# Editing a minibinder against a Mesorhizobium DUF6894 family protein

The target is a DUF6894 family protein from Mesorhizobium.

Target sequence: MAHGTTSSPPNLGLESLTDSRNNMPRYFLDLYNGDGLTVDREGQVFDTRERLRREAIRILPDIVRDEILEGDRTAITVKVRDENGRQVFEASLVVSSGWCD

Starting binder: MDIDDVEVEEFEVGDILVRMVYFYDRNDDGRLVFKLNLILSNKKSKKRNTIKLDVVDYDDEKFEEDGLEVLFKVLEILLEKMQ

Predicted starting complex, target first:
């Protein structure tokens, strides 16, 4: 299990102002393409798990847009790690083309 | 939606028939997987595209609304490309 140390300061944007617990965990969104792995070394802070999940899957259409022109099948997976290296979320998007009949 | 449900929706955009199927399943590790399948069939050109989105939240939380939103964004991309 890997523990990440970030050199970036925490994101101090407009997280929920009603959250007094100082709960701003950092998550890392790794991308798996059939040809490789892009490791997220910086990470991003989310104040809720729901925002994390929404952001993690929202990037997949943009990747597909760039990739779909190159073949019959595109497969992209995002895997989300917390600061302890533990996987907390995964989404896979597969787009394939063919013919009816 | 309930875990035992399978939702099937169909609609048309121009010459393209869209069939959407979504449901929860469990993977080999026993985790809850939300599966979304989108099948686009052009009735004139006979071209077909399939989109499969599988989502696993390791706390087994449901999140079909966000998954559907992403699927519709991919649908828009494919509709532009199925010319």
């Amino acid at each position: 299990m890997a523990h990440g140390t970030t050199s970036s300061p925490p994101n101090l944007g407009l997280e929920s102002l009603t959250d007094s617990r100082n709960n701003m965990p950092r998550y890392f969104l790794d991308l798996y393409n059939g040809d490789g792995l892009t490791v997220d070394r910086e990470g991003q802070v989310f104040d809720t798990r729901e925002r994390l999940r929404r952001e993690a899957i929202r990037i997949l259409p943009d990747i597909v847009r760039d990739e779909i022109l190159e073949g019959d099948r595109t497969a992209i997976t995002v895997k989300v790690r917390d600061e302890n290296g533990r996987q907390v979320f995964e989404a896979s998007l597969v787009v394939s083309s063919g013919w009816c009949d | 939606m309930d875990i035992d449900d399978v939702e099937v929706e169909e609609f048309e955009v121009g010459d393209i028939l869209v069939r959407m199927v979504y449901f929860y399943d469990r993977n080999d590790d026993g985790r809850l997987v939300f599966k979304l399948n989108l099948i686009l069939s052009n009735k004139k050109s006979k071209k077909r595209n399939t989109i499969k989105l599988d989502v696993v939240d390791y706390d087994d939380e449901k999140f079909e609304e966000d998954g559907l939103e992403v699927l519709f964004k991919v649908l828009e991309i494919l509709l532009e490309k199925m010319q």

All structures and outcomes here are computed predictions, not laboratory measurements.

## 1. Arg48Lys, Asp59Phe, Lys81Met

In the starting design, our baseline, Arg48 pairs backbones with target Gly98, Asp59 forms a salt bridge with target Arg49, and Lys81 touches target Leu69. Do these edits make binding tighter, looser or the same?

About the same, by prediction. Lys48 keeps the pairing, while Phe59 and Met81 reach target Val88 and Ile68 respectively, perhaps offsetting the lost salt bridge.

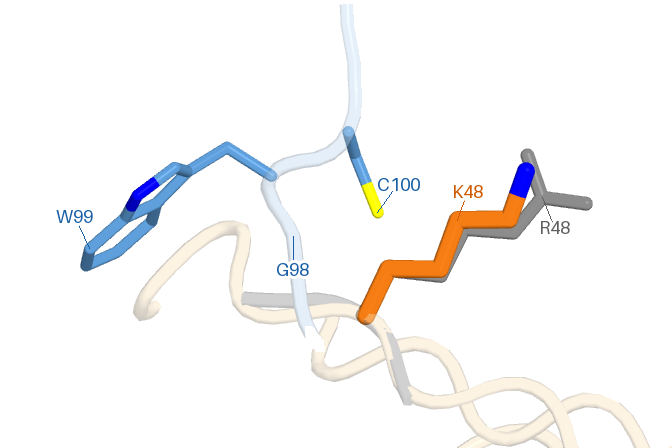
Arg48Lys beside target Gly98, Trp99 and Cys100, with the old side chain gray, the new one orange and target residues blue. Each close-up shows one of several predicted models, with close polar atoms joined by dashes; the description keeps to bonds found in a majority of the models.

## 2. Arg48Ile, Asp66Ile, Lys73Asn

Arg48 also touches target Cys100. On the binder's helix, Asp66 pairs with target Arg54 and Lys73 meets target Pro61. Do these edits favor or disfavor binding?

They are predicted to disfavor it. Ile48 and Asn73 keep those contacts, but Ile66 cannot form a salt bridge. That may cost something, though no edit is isolated.

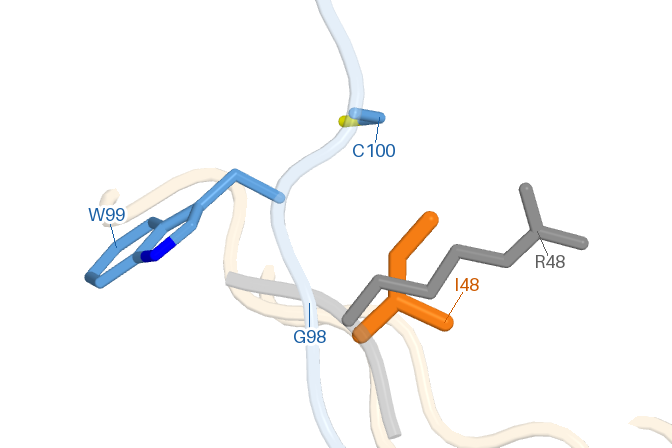
Arg48Ile with target Gly98, Trp99 and Cys100.

## 3. Lys52Arg, Glu61Thr, Val70Ala

Lys52 pairs backbones with target Val94, Glu61 touches target Arg53, and Val70 covers target Ile57 and Pro61. Keep, cut or indifferent?

Indifferent: predicted binding is flat, so the baseline stays. Arg52 preserves the pairing, Thr61 only grazes target Arg53, and Ala70 loses target Pro61. Binder Asp66 picks up the arginine, possibly compensating.

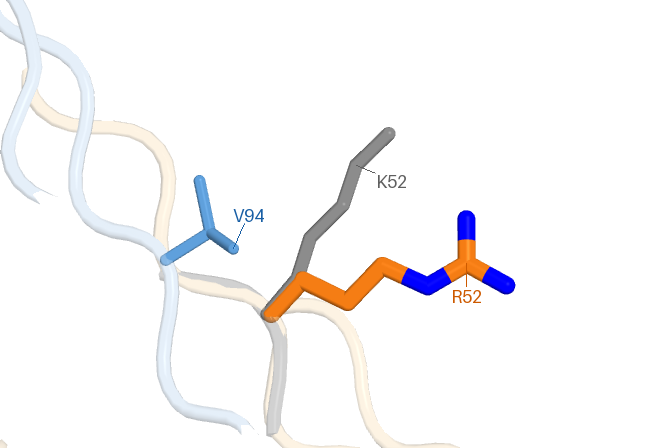
Lys52Arg with target Val94.

## 4. Tyr58Arg, Asp59Glu

In a binder loop, Tyr58 hydrogen-bonds to target Gln87 and the backbone of Val88, while Asp59 pairs with target Arg49. Is this design stronger or weaker than the baseline?

Neither; it is predicted to be on par. Glu59 keeps the salt bridge. Arg58 sits near the like charges of target Arg49 and Arg86 but retains the backbone bond, which may matter more.

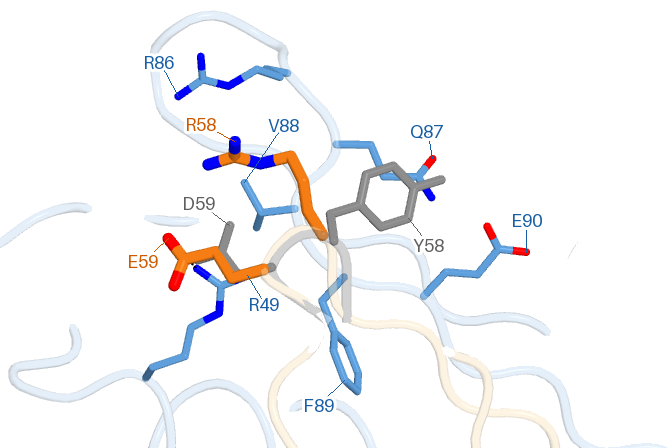
Tyr58Arg and Asp59Glu with target Arg49 and Arg86 through Glu90.

## 5. Lys47Glu, Arg48Ile, Asn49Trp

Along the binder's pairing strand, Lys47 touches target Trp99, Arg48 touches target Cys100, and Asn49 hydrogen-bonds to target Ser97. What effect should we expect?

The edits are expected to enhance binding, and this becomes the baseline. Glu47 and Ile48 keep the old contacts, while Trp49 spreads across target Ile68, Val95, Ser96 and Ser97. Its large ring plausibly buries nonpolar surface that asparagine could not, although credit belongs to the group.

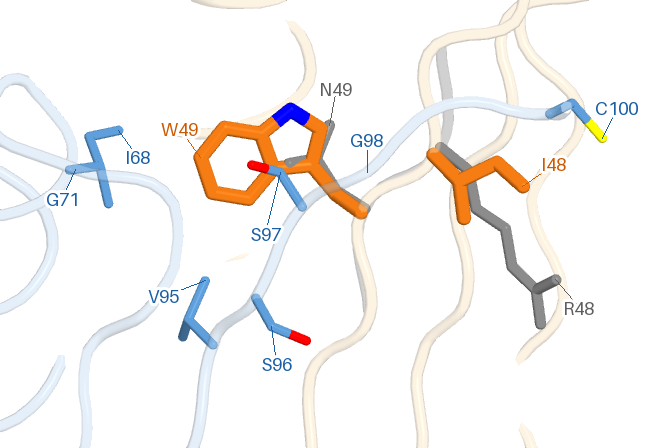
Arg48Ile and Asn49Trp with target Ile68, Val95 through Gly98, and Cys100.

## 6. Glu47Ala, Asp59Trp, Lys81Glu

Glu47 rests against target Trp99, Asp59 pairs with target Arg49, and Lys81 now touches target Ile68. True or false: these edits weaken binding?

True, the design is predicted to bind less well. Ala47 and Glu81 keep their partners, but Trp59 finds no lasting one. Binder Trp49 also loses target Ile68, Val95 and Ser96, so either site could be responsible.

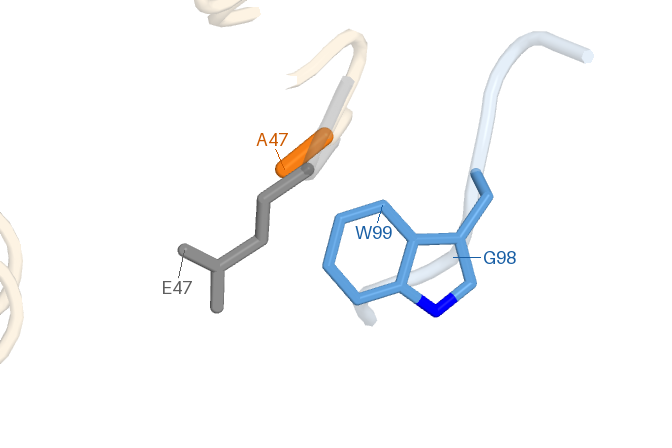
Glu47Ala with target Gly98 and Trp99, the old binder overlaid on the new pose.

## 7. Glu47Arg, Lys52Leu, Gly67Leu

Glu47 touches target Trp99, Lys52 pairs with target Val94, and the helix's Gly67 skims target Ile57. Tighter, looser or the same?

Much looser, by prediction. The edited positions keep their contacts, and Leu52 adds packing against target Val94. Elsewhere, binder Asp57 loses its salt bridge to target Arg53 and binder Tyr58 loses target Gln87. These changes do not clearly explain so large a drop.

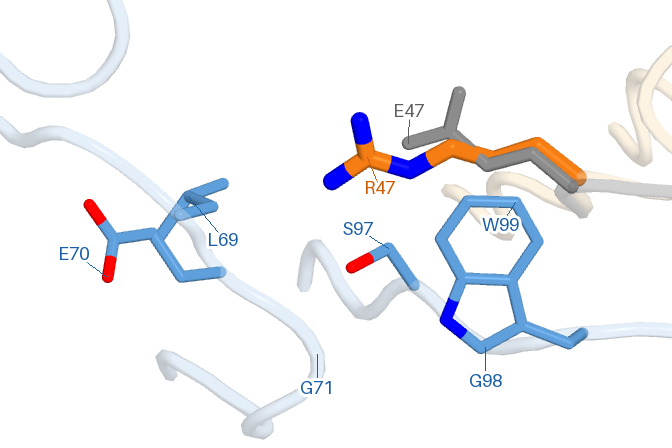
Glu47Arg with target Leu69 through Gly71 and Ser97 through Trp99.

## 8. Glu47Met, Asp54Asn, Lys73Glu

Glu47 meets target Trp99, Asp54 pairs backbones with target Ser92, and Lys73 touches target Pro61. Do these edits favor or disfavor binding?

They are predicted to do neither. All those contacts survive. Glu73 gains a salt bridge with target Arg65 but approaches target Asp62, so attraction and repulsion may cancel.

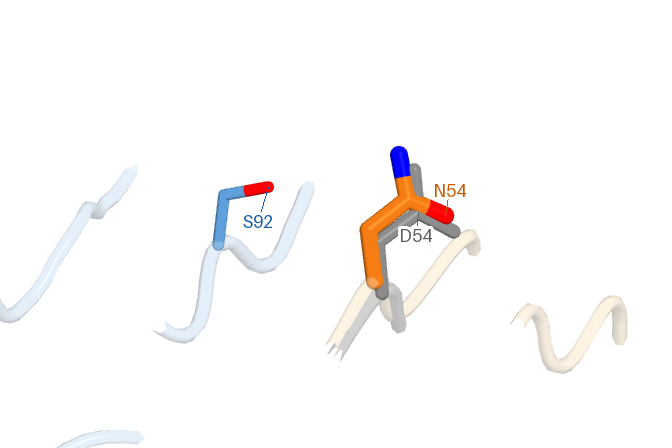
Asp54Asn with target Ser92.

## 9. Ser45Ala, Ile48Lys

Ser45, in a loop, brushes target Trp99, and Ile48 pairs with target Gly98 while touching Cys100. Keep, cut or indifferent?

Indifferent, with predicted binding unchanged. Lys48 loses target Cys100 but keeps the backbone bond, and Ala45 stays peripheral. The isoleucine therefore seems unlikely to explain design 5's gain.

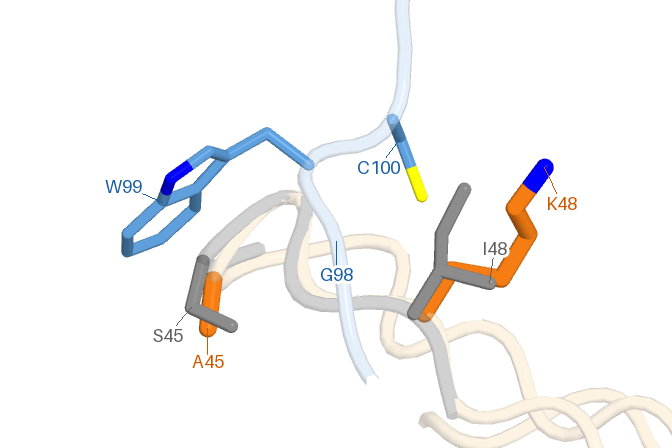
Ile48Lys and Ser45Ala with target Gly98, Trp99 and Cys100.

## 10. Val55His, Glu61Asp

Val55 lies against target Phe89, and Glu61 has a salt bridge with target Arg53. Is this design stronger or weaker?

Neither, the prediction is about level. His55 touches target Phe89 and Ala91. The shorter Asp61 loses its partner, but binder Asp60 takes over, suggesting that the loop's acids can substitute for each other.

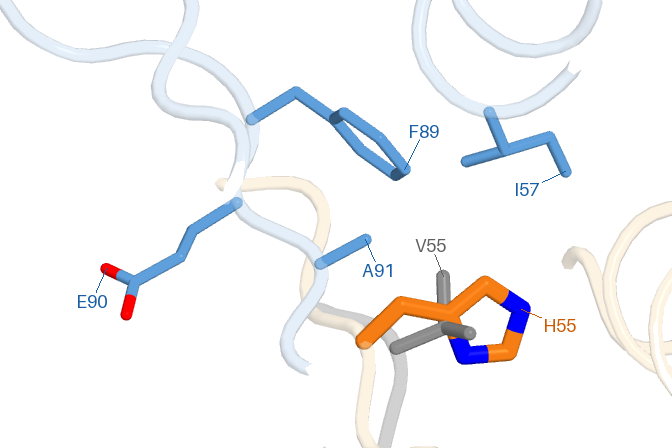
Val55His with target Ile57, Phe89, Glu90 and Ala91.

## 11. Trp49Gln, Tyr58Asp, Ile77Leu

Trp49 covers the patch around target Ile68 and Val95, Tyr58 holds target Gln87 and Val88, and Ile77 touches target Pro61 and Arg65. What is the expected effect?

Binding is expected to diminish. Gln49 retains only target Ser97, Asp58 loses the backbone bond, and Leu77 lets go of target Pro61. The loss fits a useful role for tryptophan without proving it.

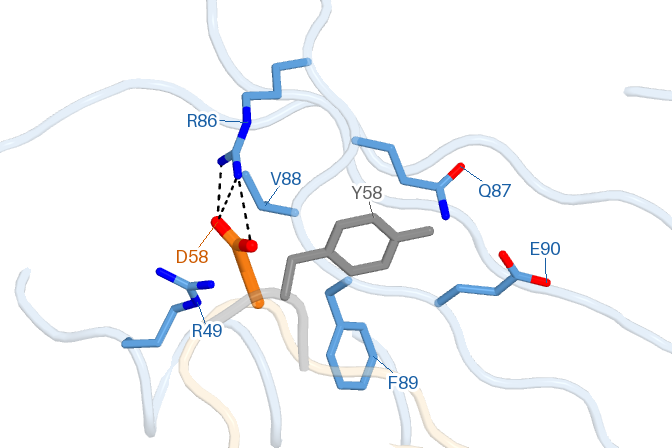
Tyr58Asp with target Arg49 and Arg86 through Glu90.

## 12. Ser45Phe, Lys46Phe, Glu47Phe

Ser45 and Glu47 lie by target Trp99, and Lys46 pairs backbones with target Cys100. True or false: these edits weaken binding?

True, and the predicted loss is large. The pose shifts: Phe46 now pairs with target Gly98, and binder Ile48 with target Ser96. The consecutive bulky rings apparently favor a strand pairing that has slipped by two residues.

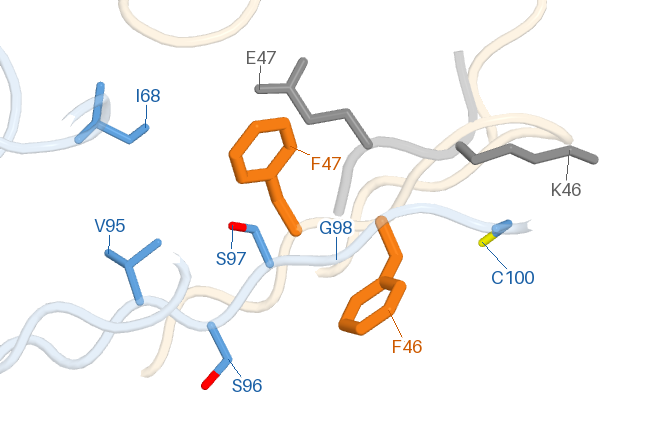
Lys46Phe and Glu47Phe with target Ile68, Val95 through Gly98, and Cys100, the old binder overlaid on the new pose.

## 13. Ile48Asp, Val55His

Ile48 contacts target Gly98 and Cys100, and Val55 contacts target Phe89. Tighter, looser or the same?

Far looser, by prediction. Both positions keep their contacts, but binder Lys46 loses its backbone bond to target Cys100 and binder Glu47 loses target Trp99. Since His55 was tolerated in design 10, suspicion falls on Asp48. Aspartate is a poor strand former and may fray this end.

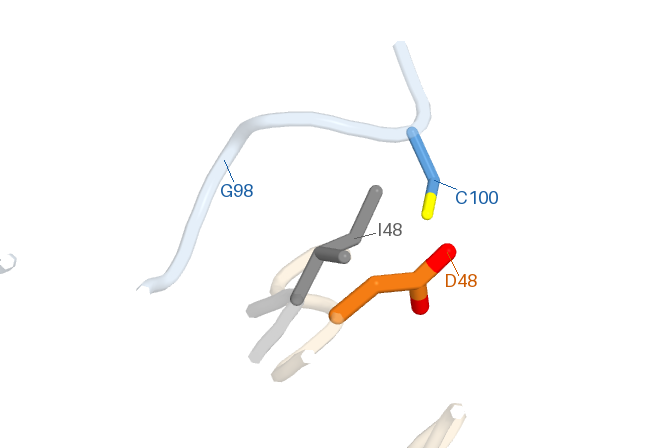
Ile48Asp with target Gly98 and Cys100.

## 14. Ser45Thr, Asp57Ser, Tyr58Lys

Ser45 skims target Trp99, Asp57 forms a salt bridge with target Arg53, and Tyr58 holds target Gln87 and Val88. Do these edits favor or disfavor binding?

They are predicted to disfavor it. Thr45 changes little, Ser57 has no stable partner, and Lys58 sits near target Arg86 without the backbone bond. Removing an acid while adding a base probably suits this arginine-rich patch poorly.

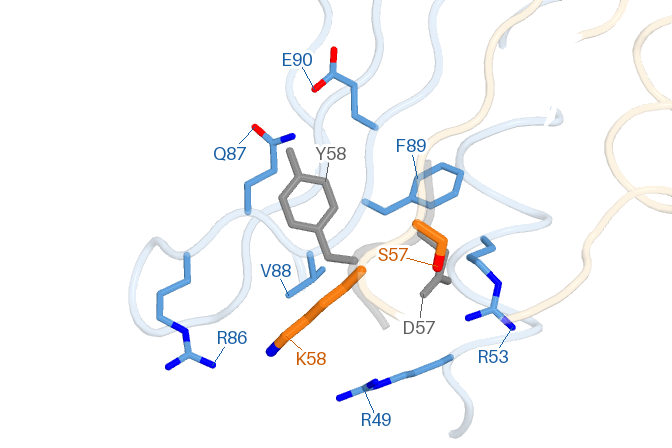
Tyr58Lys and Asp57Ser with target Arg49, Arg53 and Arg86 through Glu90.

## 15. Glu47Thr, Thr50Phe, Leu53Ala

Glu47 touches target Trp99, Thr50 pairs backbones with target Ser96, and Leu53 leans on target Leu93. Keep, cut or indifferent?

Indifferent; predicted binding holds steady. Thr47 hydrogen-bonds to target Glu70, and Phe50 keeps the pairing. Ala53 hardly reaches target Leu93, but binder Val74 now does, perhaps making up the difference.

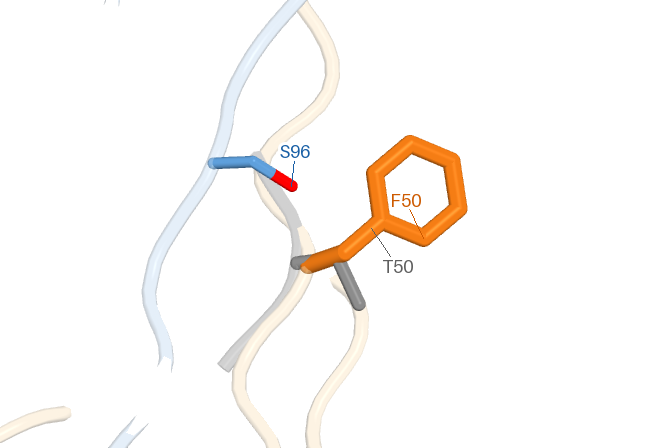
Thr50Phe with target Ser96.

## 16. Tyr58Lys, Asp60Glu

Tyr58 holds target Gln87 and Val88, while Asp60 has no consistent target contact. Is this design stronger or weaker?

Stronger, by prediction, so both edits are kept. Lys58 touches the same residues and keeps the backbone bond. The longer Glu60 reaches target Arg49 and forms a salt bridge with target Arg53, despite nearby target Glu50. Binder Asp59 also gains target Arg86. Compared with design 14, this suggests that Lys58 works when the loop's acids are intact.

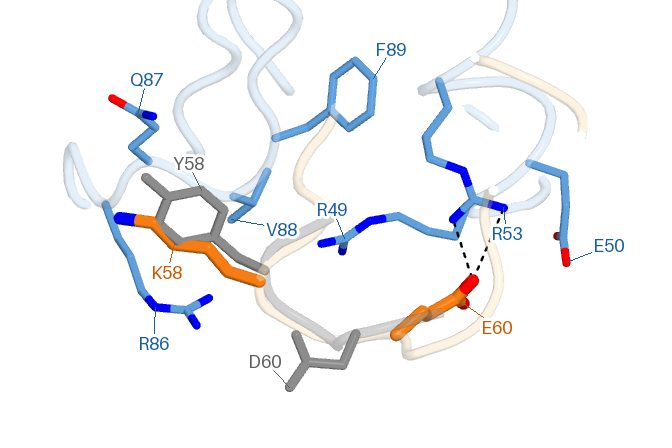
Tyr58Lys and Asp60Glu with target Arg49, Glu50, Arg53 and Arg86 through Phe89.

## The final design and what the target wants

Design 16 is the best overall, carrying Lys47Glu, Arg48Ile, Asn49Trp, Tyr58Lys and Asp60Glu. It is predicted to bind far better than the start, with a confidently modelled interface.

Final binder: MDIDDVEVEEFEVGDILVRMVYFYDRNDDGRLVFKLNLILSNKKSKEIWTIKLDVVDKDEEKFEEDGLEVLFKVLEILLEKMQ

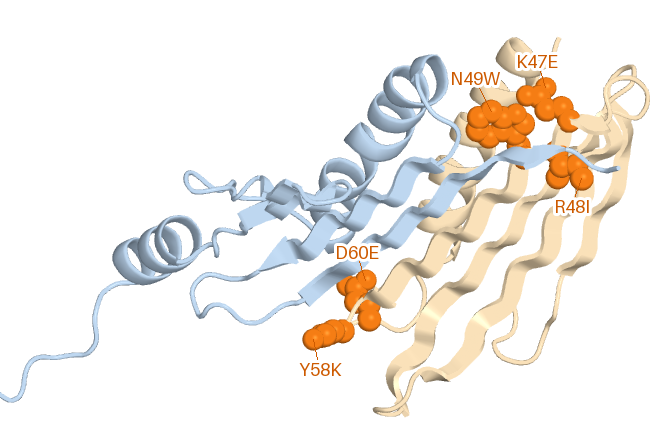
The final complex, with the target pale blue, the binder pale orange and side chains that differ from the start as orange spheres.

The predictions favor a binder that extends the target's sheet, with the even positions from 46 to 58 pairing backbones with target Cys100 back to Val88. Several of these positions tolerate different side chains. Between them, the favored choices are a large aromatic at 49, against target Ile68 and Val95, and nonpolar residues at 51, 53 and 55, although smaller or more polar ones were tolerated at 53 and 55.

The predictions also favor acids at binder positions 57, 59, 60 and 66, facing target Arg49, Arg53 and Arg86. On the helix, binder Val70, Val74 and Ile77 supply nonpolar cover from target Ile57 to Arg65.

Avoid consecutive aromatics at binder positions 45 to 47, aspartate at 48, and trading away the loop's negative charge without a replacement contact. Because every design combines edits, each single-residue preference remains an inference.